Q: What is the target, and where is its binding site?

A: It is a Lentzea protein of peptidase inhibitor family I36, or possibly one domain of it. The site consists mostly of loops, with a few strand residues. The structures and binding effects discussed here are all predicted, not measured.

Q: Here is the target sequence: MLASRAAALVAGAVMAGSLYAAAPAVAGPVSPAAWSDCPANRFCMWTGVSGTARIIILRVGDADLGVPGPRPEVRSAYNRTAAPWCLYGRTNYMDLIAVVDPGGRENLPPDARVASVRPCP

And here is the starting design, an 89-residue minibinder: MKKEKPTEYKEDGYINFRYEVEGEDYYYKVNIFPDPKDKDYYDVYFNQYDKDYGDTKEKEKKVKKEDVKDFEEYAKKIYEKYRKEFEKE

Folding the sequences together gives this model.
């Protein structure tokens, strides 16, 4: 059945070329479970759009996402915390490139470099 | 079996340091960055991750450069102090 599953084949992002899951052609549309893999009260990022591919779950900030390497190519985020989260293009929380408000789900451009992230100060 | 990896590297004209430890259940790191707003200080971060990088923890400190005589030695001290603290939570 697809009850809860159909929760969302969202083709919100353009796709092309990416794969992560590569392969497959992003297989299947974004799985509804992808966004739901983010636990409550956490900030989550993924290496695929719309919550696909590898997930990174944070409770607190991380000043250098490239450790351990390689730095993930962050393509989507879901903020399940009560505070806005800031994504930065350099380590040590420098060069703000995006803010994800509480409850927000965002896809990032393929050329975005997210090197550090934390709840916005 | 733990594996330790100290690395000194330059980024944007700043000399930074990181010390990574891969343990059995957790991955740890200490990052030391020059404070871009105050040349006399470093920003020091300690992070602990489970092996799939979920459920993270972090400690942040601002430390006078004069108190950090050797990056690796200081980072090891920070790692040992906070690793024990987090593993007892």
């Amino acid at each position: 059945m697809l009850a809860s599953r159909a929760a969302a084949l969202v083709a919100g992002a353009v796709m092309a070329g990416s794969l992560y899951a590569a392969a497959p052609a992003v297989a299947g549309p974004v799985s509804p479970a992808a966004w739901s893999d983010c636990p409550a009260n956490r900030f989550c990022m993924w290496t695929g759009v719309s919550g696909t591919a590898r997930i990174i779950i944070l409770r607190v900030g991380d000043a250098d996402l490239g450790v351990p390497g390689p730095r993930p190519e962050v393509r989507s985020a879901y903020n399940r915390t009560a505070a806005p989260w800031c994504l930065y293009g350099r380590t040590n929380y420098m060069d703000l490139i995006a803010v994800v408000d509480p409850g927000g789900r965002e896809n990032l451009p393929p050329d975005a470099r997210v090197a550090s992230v934390r709840p916005c100060p | 079996m733990k594996k330790e990896k100290p690395t000194e590297y330059k980024e944007d004209g700043y000399i930074n340091f990181r010390y990574e430890v891969e343990g059995e259940d957790y991955y740890y790191k200490v990052n030391i960055f020059p404070d871009p707003k105050d040349k006399d200080y470093y920003d020091v971060y300690f992070n602990q991750y489970d092996k799939d990088y979920g459920d993270t923890k972090e400690k942040e400190k601002k430390v006078k450069k004069e108190d950090v005589k050797d990056f690796e030695e200081y980072a090891k001290k920070i790692y040992e102090k906070y690793r024990k603290e987090f593993e007892k939570e």

How do they meet?

A: The binder lays its strands against the site. Its K29, N47, Y49 and T56 make polar contacts along target R59 to V67, while its E11, D12, F33, P36, D43 and Y45 meet the target loop from R90 to M94.

Q: Each round edits the current lead, initially this design. Tell me plainly whether E58R helps or harms binding.

A: It is predicted to harm it. Binder E58, on strand 5, rests against target V60 and hydrogen-bonds to Y93. With arginine, no reliable pose emerges, perhaps because it cannot accept a hydrogen bond as glutamate can.

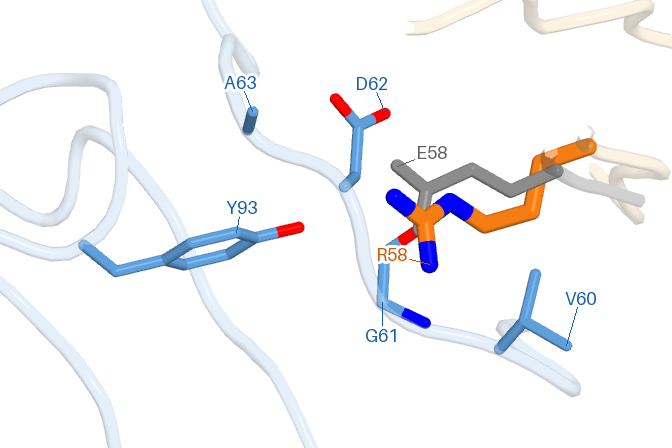
E58R near target V60 and Y93, with the old side chain gray, the new one orange and target residues blue. Only one of the repeated predictions is pictured each time, with dashes for its possible hydrogen bonds; the description keeps to bonds found in a majority of the models.

Q: Predict the consequence of K29N for target engagement.

A: Probably much weaker engagement. From strand 3, binder K29 forms a salt bridge with target D62, hydrogen-bonds to the backbone of D64 and V67, and lies against V67. Asparagine leaves the pose uncertain, presumably lacking both the reach and the charge.

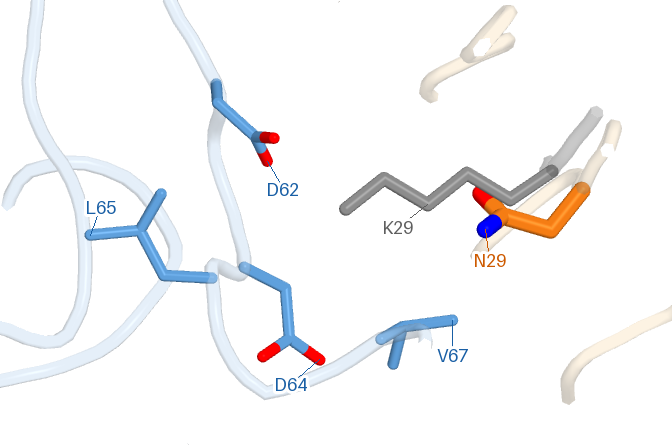
K29N overlaid on the earlier pose, beside target D62, D64 and V67.

Q: How would R18Q+F33Y change the interaction with the target?

A: It is expected to weaken it greatly. Binder R18, on strand 2, pairs with target D64 and touches V67; binder F33, on strand 3, nestles against target A63, T91 and N92. The variant cannot be placed with confidence, and this round alone cannot separate the replacements.

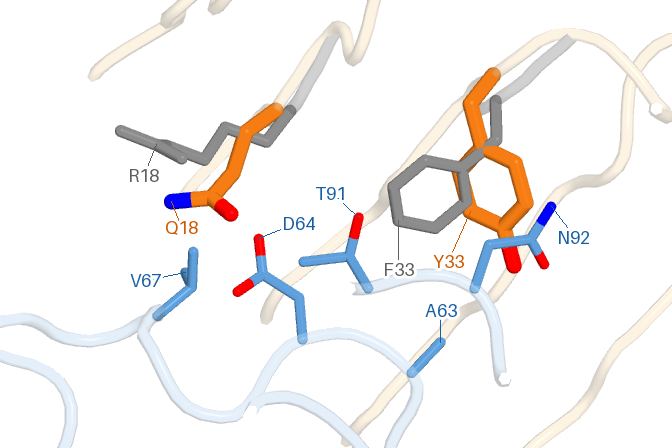
R18Q+F33Y overlaid on the earlier pose, with target A63, D64, V67, T91 and N92.

Q: Does F33Y alone help or harm?

A: It harms predicted binding severely, even with binder R18 intact. Tyrosine adds only a hydroxyl, yet no dependable pose remains. The patch at target A63, T91 and N92 may lack room or a partner for that polar group.

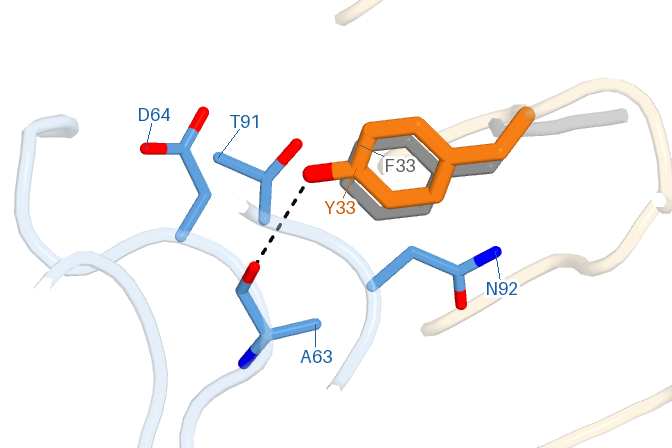
F33Y beside target A63, T91 and N92.

Q: What do you predict for engagement with D43K?

A: Probably far weaker engagement. Binder D43, on strand 4, hydrogen-bonds to target N92. The lysine variant has no clear placement, suggesting that a long, positive side chain fits poorly here.

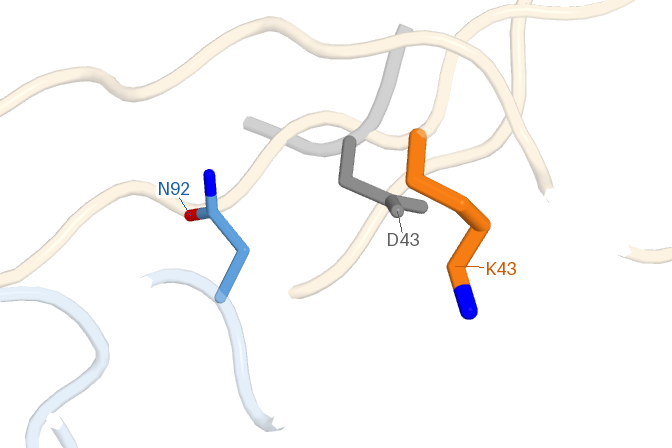
D43K beside target N92.

Q: How would E11L change the interaction?

A: It would likely weaken it sharply. Binder E11, on strand 1, hydrogen-bonds to target T91. Leucine's side chain cannot do so, which may be why the pose becomes doubtful.

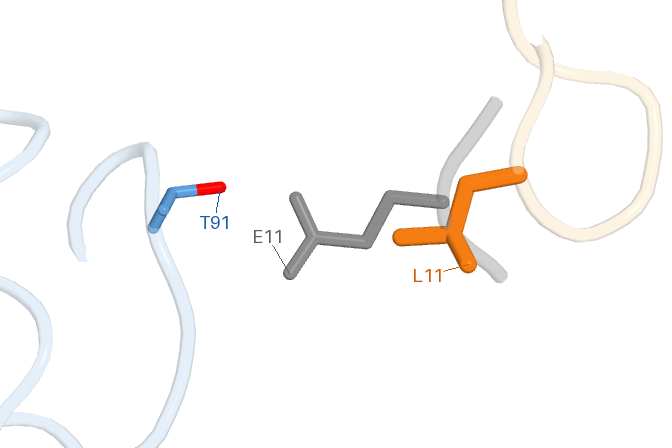
E11L overlaid on the earlier pose, near target T91.

Q: Tell me whether Y45K helps or harms binding.

A: The prediction is substantial harm. Binder Y45, on strand 4, sits against target A63 and Y93 and hydrogen-bonds to N92. Lysine yields no trustworthy pose; a flexible, charged chain seems a poor substitute for a flat ring with a polar tip.

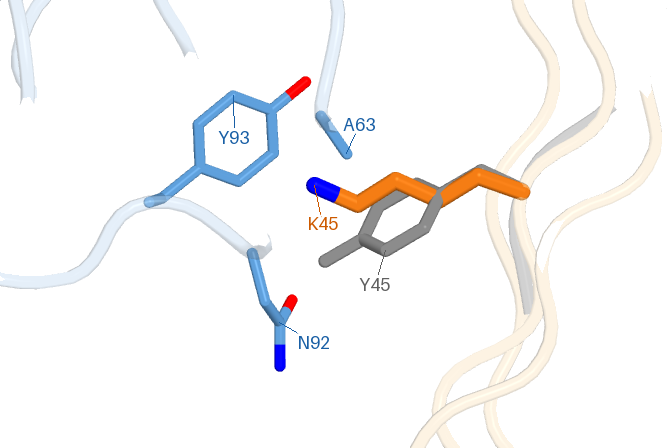
Y45K overlaid on the earlier pose, with target A63, N92 and Y93.

Q: Predict the consequence of E11Y.

A: Probably weaker engagement, though the loss is smaller than with leucine. Tyrosine could in principle hydrogen-bond to target T91, but the pose is too uncertain to tell. Both results suggest a preference for glutamate's carboxylate.

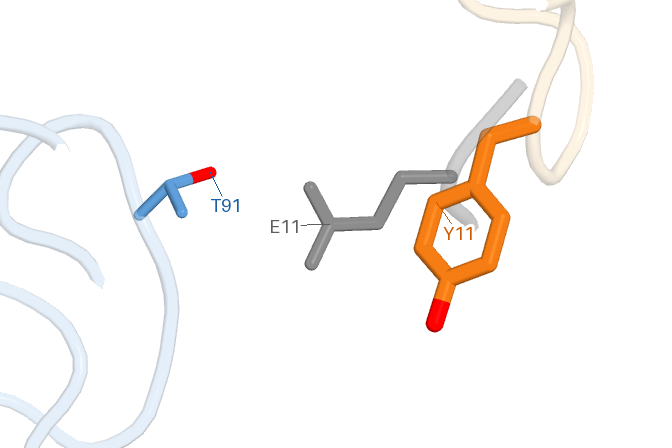
E11Y overlaid on the earlier pose, near target T91.

Q: How would E11L+N47D affect the interaction?

A: It should weaken it greatly, by prediction. Besides removing the partner of target T91, it changes binder N47, on strand 4, which hydrogen-bonds to the target's G61 backbone. No reliable pose results. Since E11L was already very damaging, N47D's share is unknown.

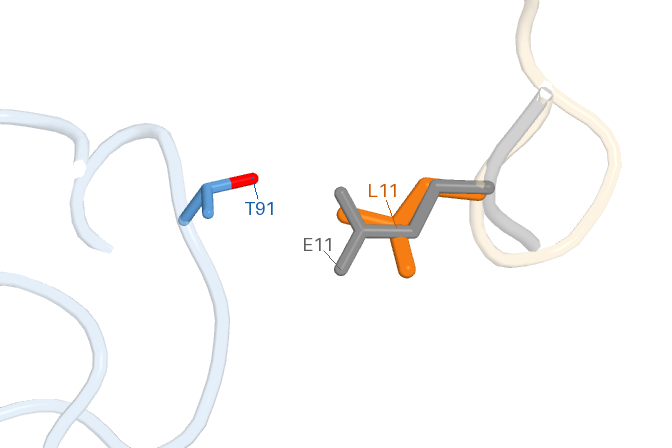
E11L, from E11L+N47D, overlaid on the earlier pose near target T91.

Q: Does D43N help or harm?

A: Neither, really, in the prediction. Asparagine only grazes target N92, where aspartate made a hydrogen bond. That bond and the negative charge thus look dispensable, so lysine's trouble may have been its length or positive charge. The starting design remains the current lead.

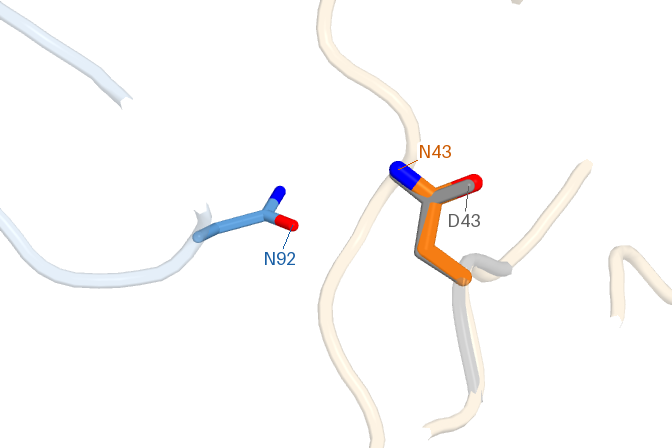
D43N beside target N92.

Q: Predict what G54L does to engagement.

A: Probably stronger engagement. Binder G54, in a loop, only brushes target I57. With leucine, the binder backbone here hydrogen-bonds to target R42, while binder D55 loses its salt bridge to that arginine. Leucine may help by restricting a flexible loop, since the new bond does not involve its side chain. G54L joins the current lead.

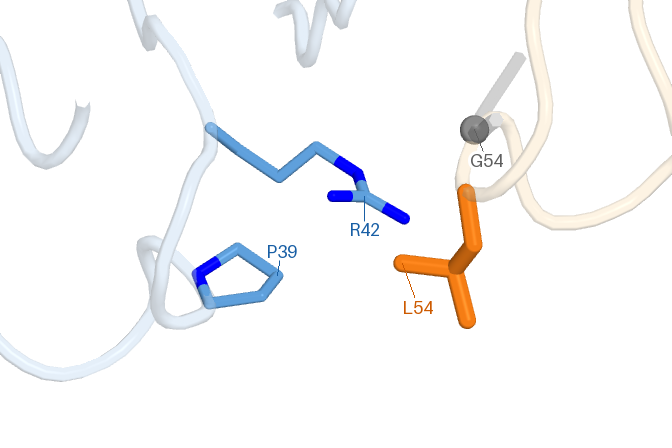
G54L near target P39 and R42, with the old binder overlaid on the new pose.

Q: How would N47A change the interaction?

A: It would probably weaken it a great deal. Alanine removes the amide that bonds to the target's G61 backbone, and the binder's placement becomes unclear. That stretch of backbone appears to need a polar partner.

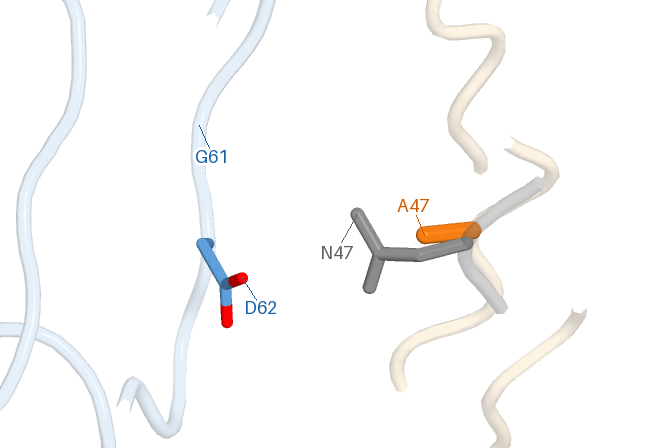
N47A overlaid on the earlier pose, beside target G61 and D62.

Q: Tell me plainly whether P36V helps or harms.

A: It harms modelled binding. In this binder loop, proline and valine both lean on target M94, so the contacts do not explain the loss. Proline's rigidity may matter.

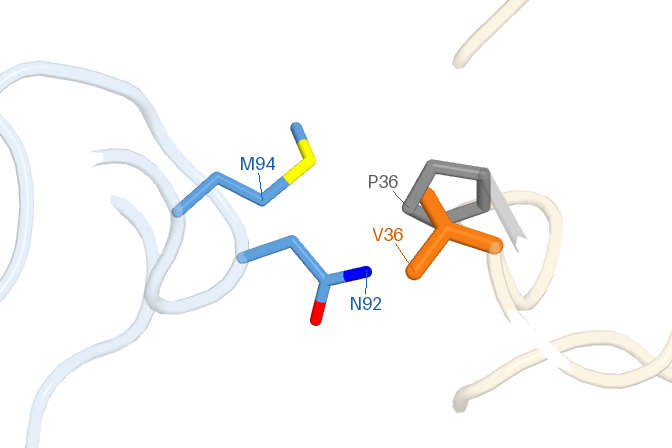
P36V near target N92 and M94.

Q: What consequence do you predict for T56N?

A: Probably stronger engagement. Binder T56, on strand 5, already has backbone hydrogen bonding with target R59. Asparagine keeps this, adds a bond to the target's V60 backbone and settles against L58, so its longer amide seems to suit this stretch. Binder D55 regains its salt bridge to target R42, while binder E58 loses its packing against target V60. T56N is carried forward with G54L.

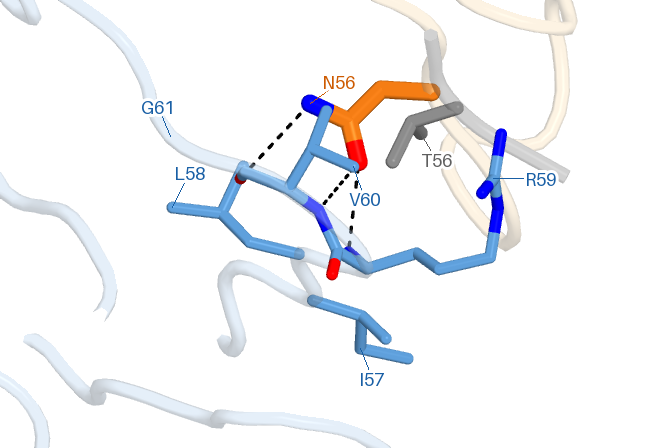
T56N alongside target L58, R59 and V60.

Q: How would N47Q+Y53F change the interaction?

A: It is predicted to strengthen it. Glutamine retains the bond to the target's G61 backbone. In a binder loop, Y53 skims target I57 and P68, and F53 skims only I57. Binder Y49 now rests on target L58, and binder N56 gains packing against target V60 and a bond to the G61 backbone. A closer fit nearby may explain the gain, but neither replacement can be credited alone. Both enter the current lead.

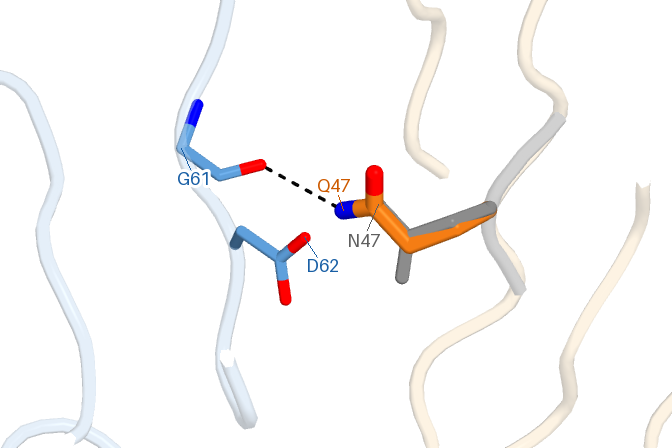
N47Q beside target G61 and D62.

Q: On this background, does K29N help or harm?

A: It again does heavy harm to predicted binding. Without the lysine linking target D62, D64 and V67, no convincing pose forms. The gains elsewhere apparently cannot compensate.

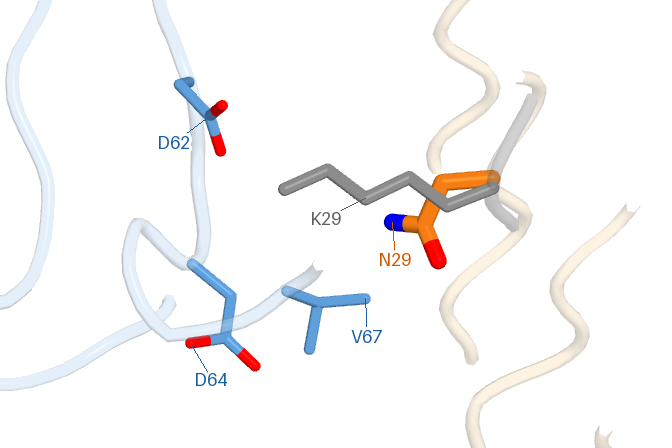
K29N overlaid on the preceding lead's pose, with target D62, D64 and V67.

Q: Predict the consequence of N16D+E20N.

A: Probably much weaker engagement. Both sit on binder strand 2. N16 has no steady contact, and its aspartate replacement merely brushes target V60 and G61. Binder E20 lies against target V67, and asparagine there also reaches P68. However, the pose shifts: binder Y9 loses a hydrogen bond to target D64, and binder E11 loses its links to target R71 and T91. Relocating a negative charge may disturb the fit, though either replacement could be responsible.

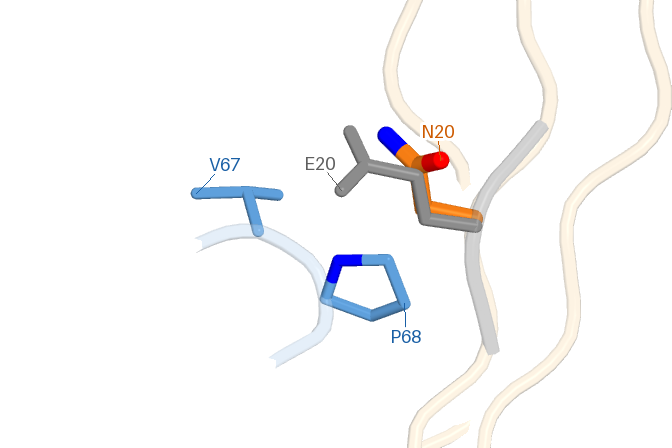
E20N near target V67 and P68, with the old binder overlaid on the new pose.

Q: How would F33L alter the interaction?

A: It would likely weaken it greatly. Leucine still meets target A63 and N92 but misses T91. Other contacts go too: binder D43 with target N92, binder L54 with target R42, and binder N56's packing against target V60. Together with F33Y, this suggests that the patch closely matches phenylalanine's shape.

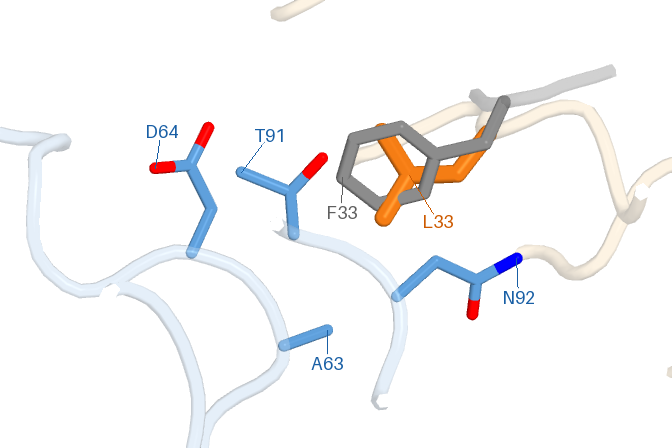
F33L beside target A63, T91 and N92.

Q: Tell me whether E20V+E58S helps or harms.

A: It is expected to harm binding. Valine preserves the contact with target V67, but serine loses the hydrogen bond to target Y93 and scarcely reaches V60 and G61. Binder Y14 gains contact with target M94, and binder N16 and R18 with target D64. Against that, binder E11, D43 and L54 lose contacts with target R71, N92 and R42, respectively. The lost Y93 bond is a plausible cause, consistent with E58R, but is not isolated here.

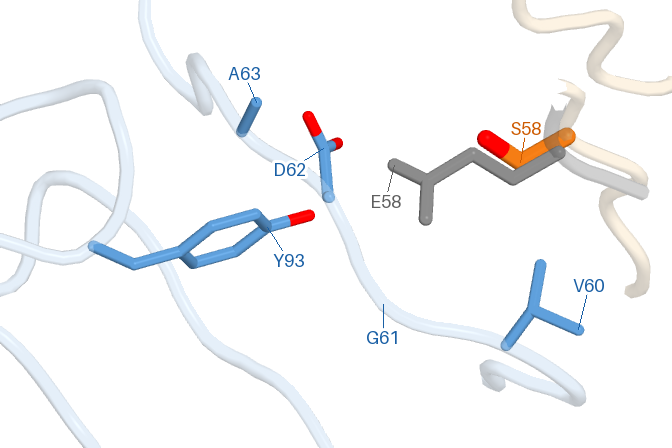
E58S near target V60, G61 and Y93.

Q: Which design is best overall?

A: The one carrying N47Q+Y53F+G54L+T56N. It is predicted to bind far better than the start, with a confidently modelled interface.

Its sequence is: MKKEKPTEYKEDGYINFRYEVEGEDYYYKVNIFPDPKDKDYYDVYFQQYDKDFLDNKEKEKKVKKEDVKDFEEYAKKIYEKYRKEFEKE

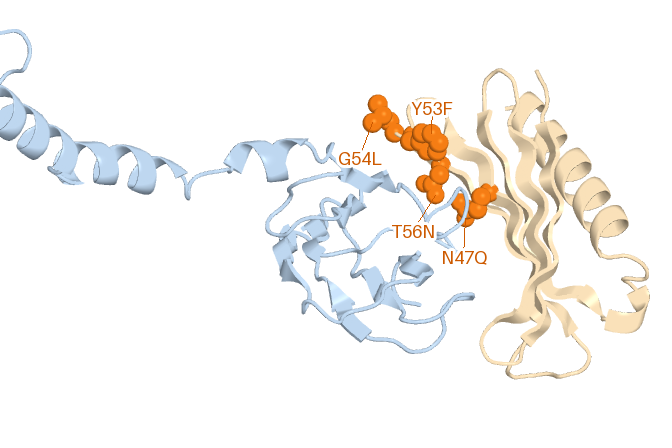
The final complex, with the target pale blue, the binder pale orange and the side chains of N47Q+Y53F+G54L+T56N as orange spheres.

Q: What does this target want from a binder?

A: The predictions favor lysine at binder position 29 for target D62 and the nearby backbone, with phenylalanine at 33 and tyrosine at 45 against target A63 and the loop around N92. They favor amides at binder 47 and 56 for the target backbone from R59 to G61, and glutamates at binder 11 and 58 for target T91 and Y93. In the binder's loops, they prefer proline to valine at 36 and leucine to glycine at 54, while strand position 43 accepts aspartate or asparagine.

They argue against positive replacements at binder 43, 45 or 58, shortening K29, stripping the polar group from 11 or 47, and the pair N16D+E20N. Even conservative-looking replacements of binder F33 carry a large predicted cost.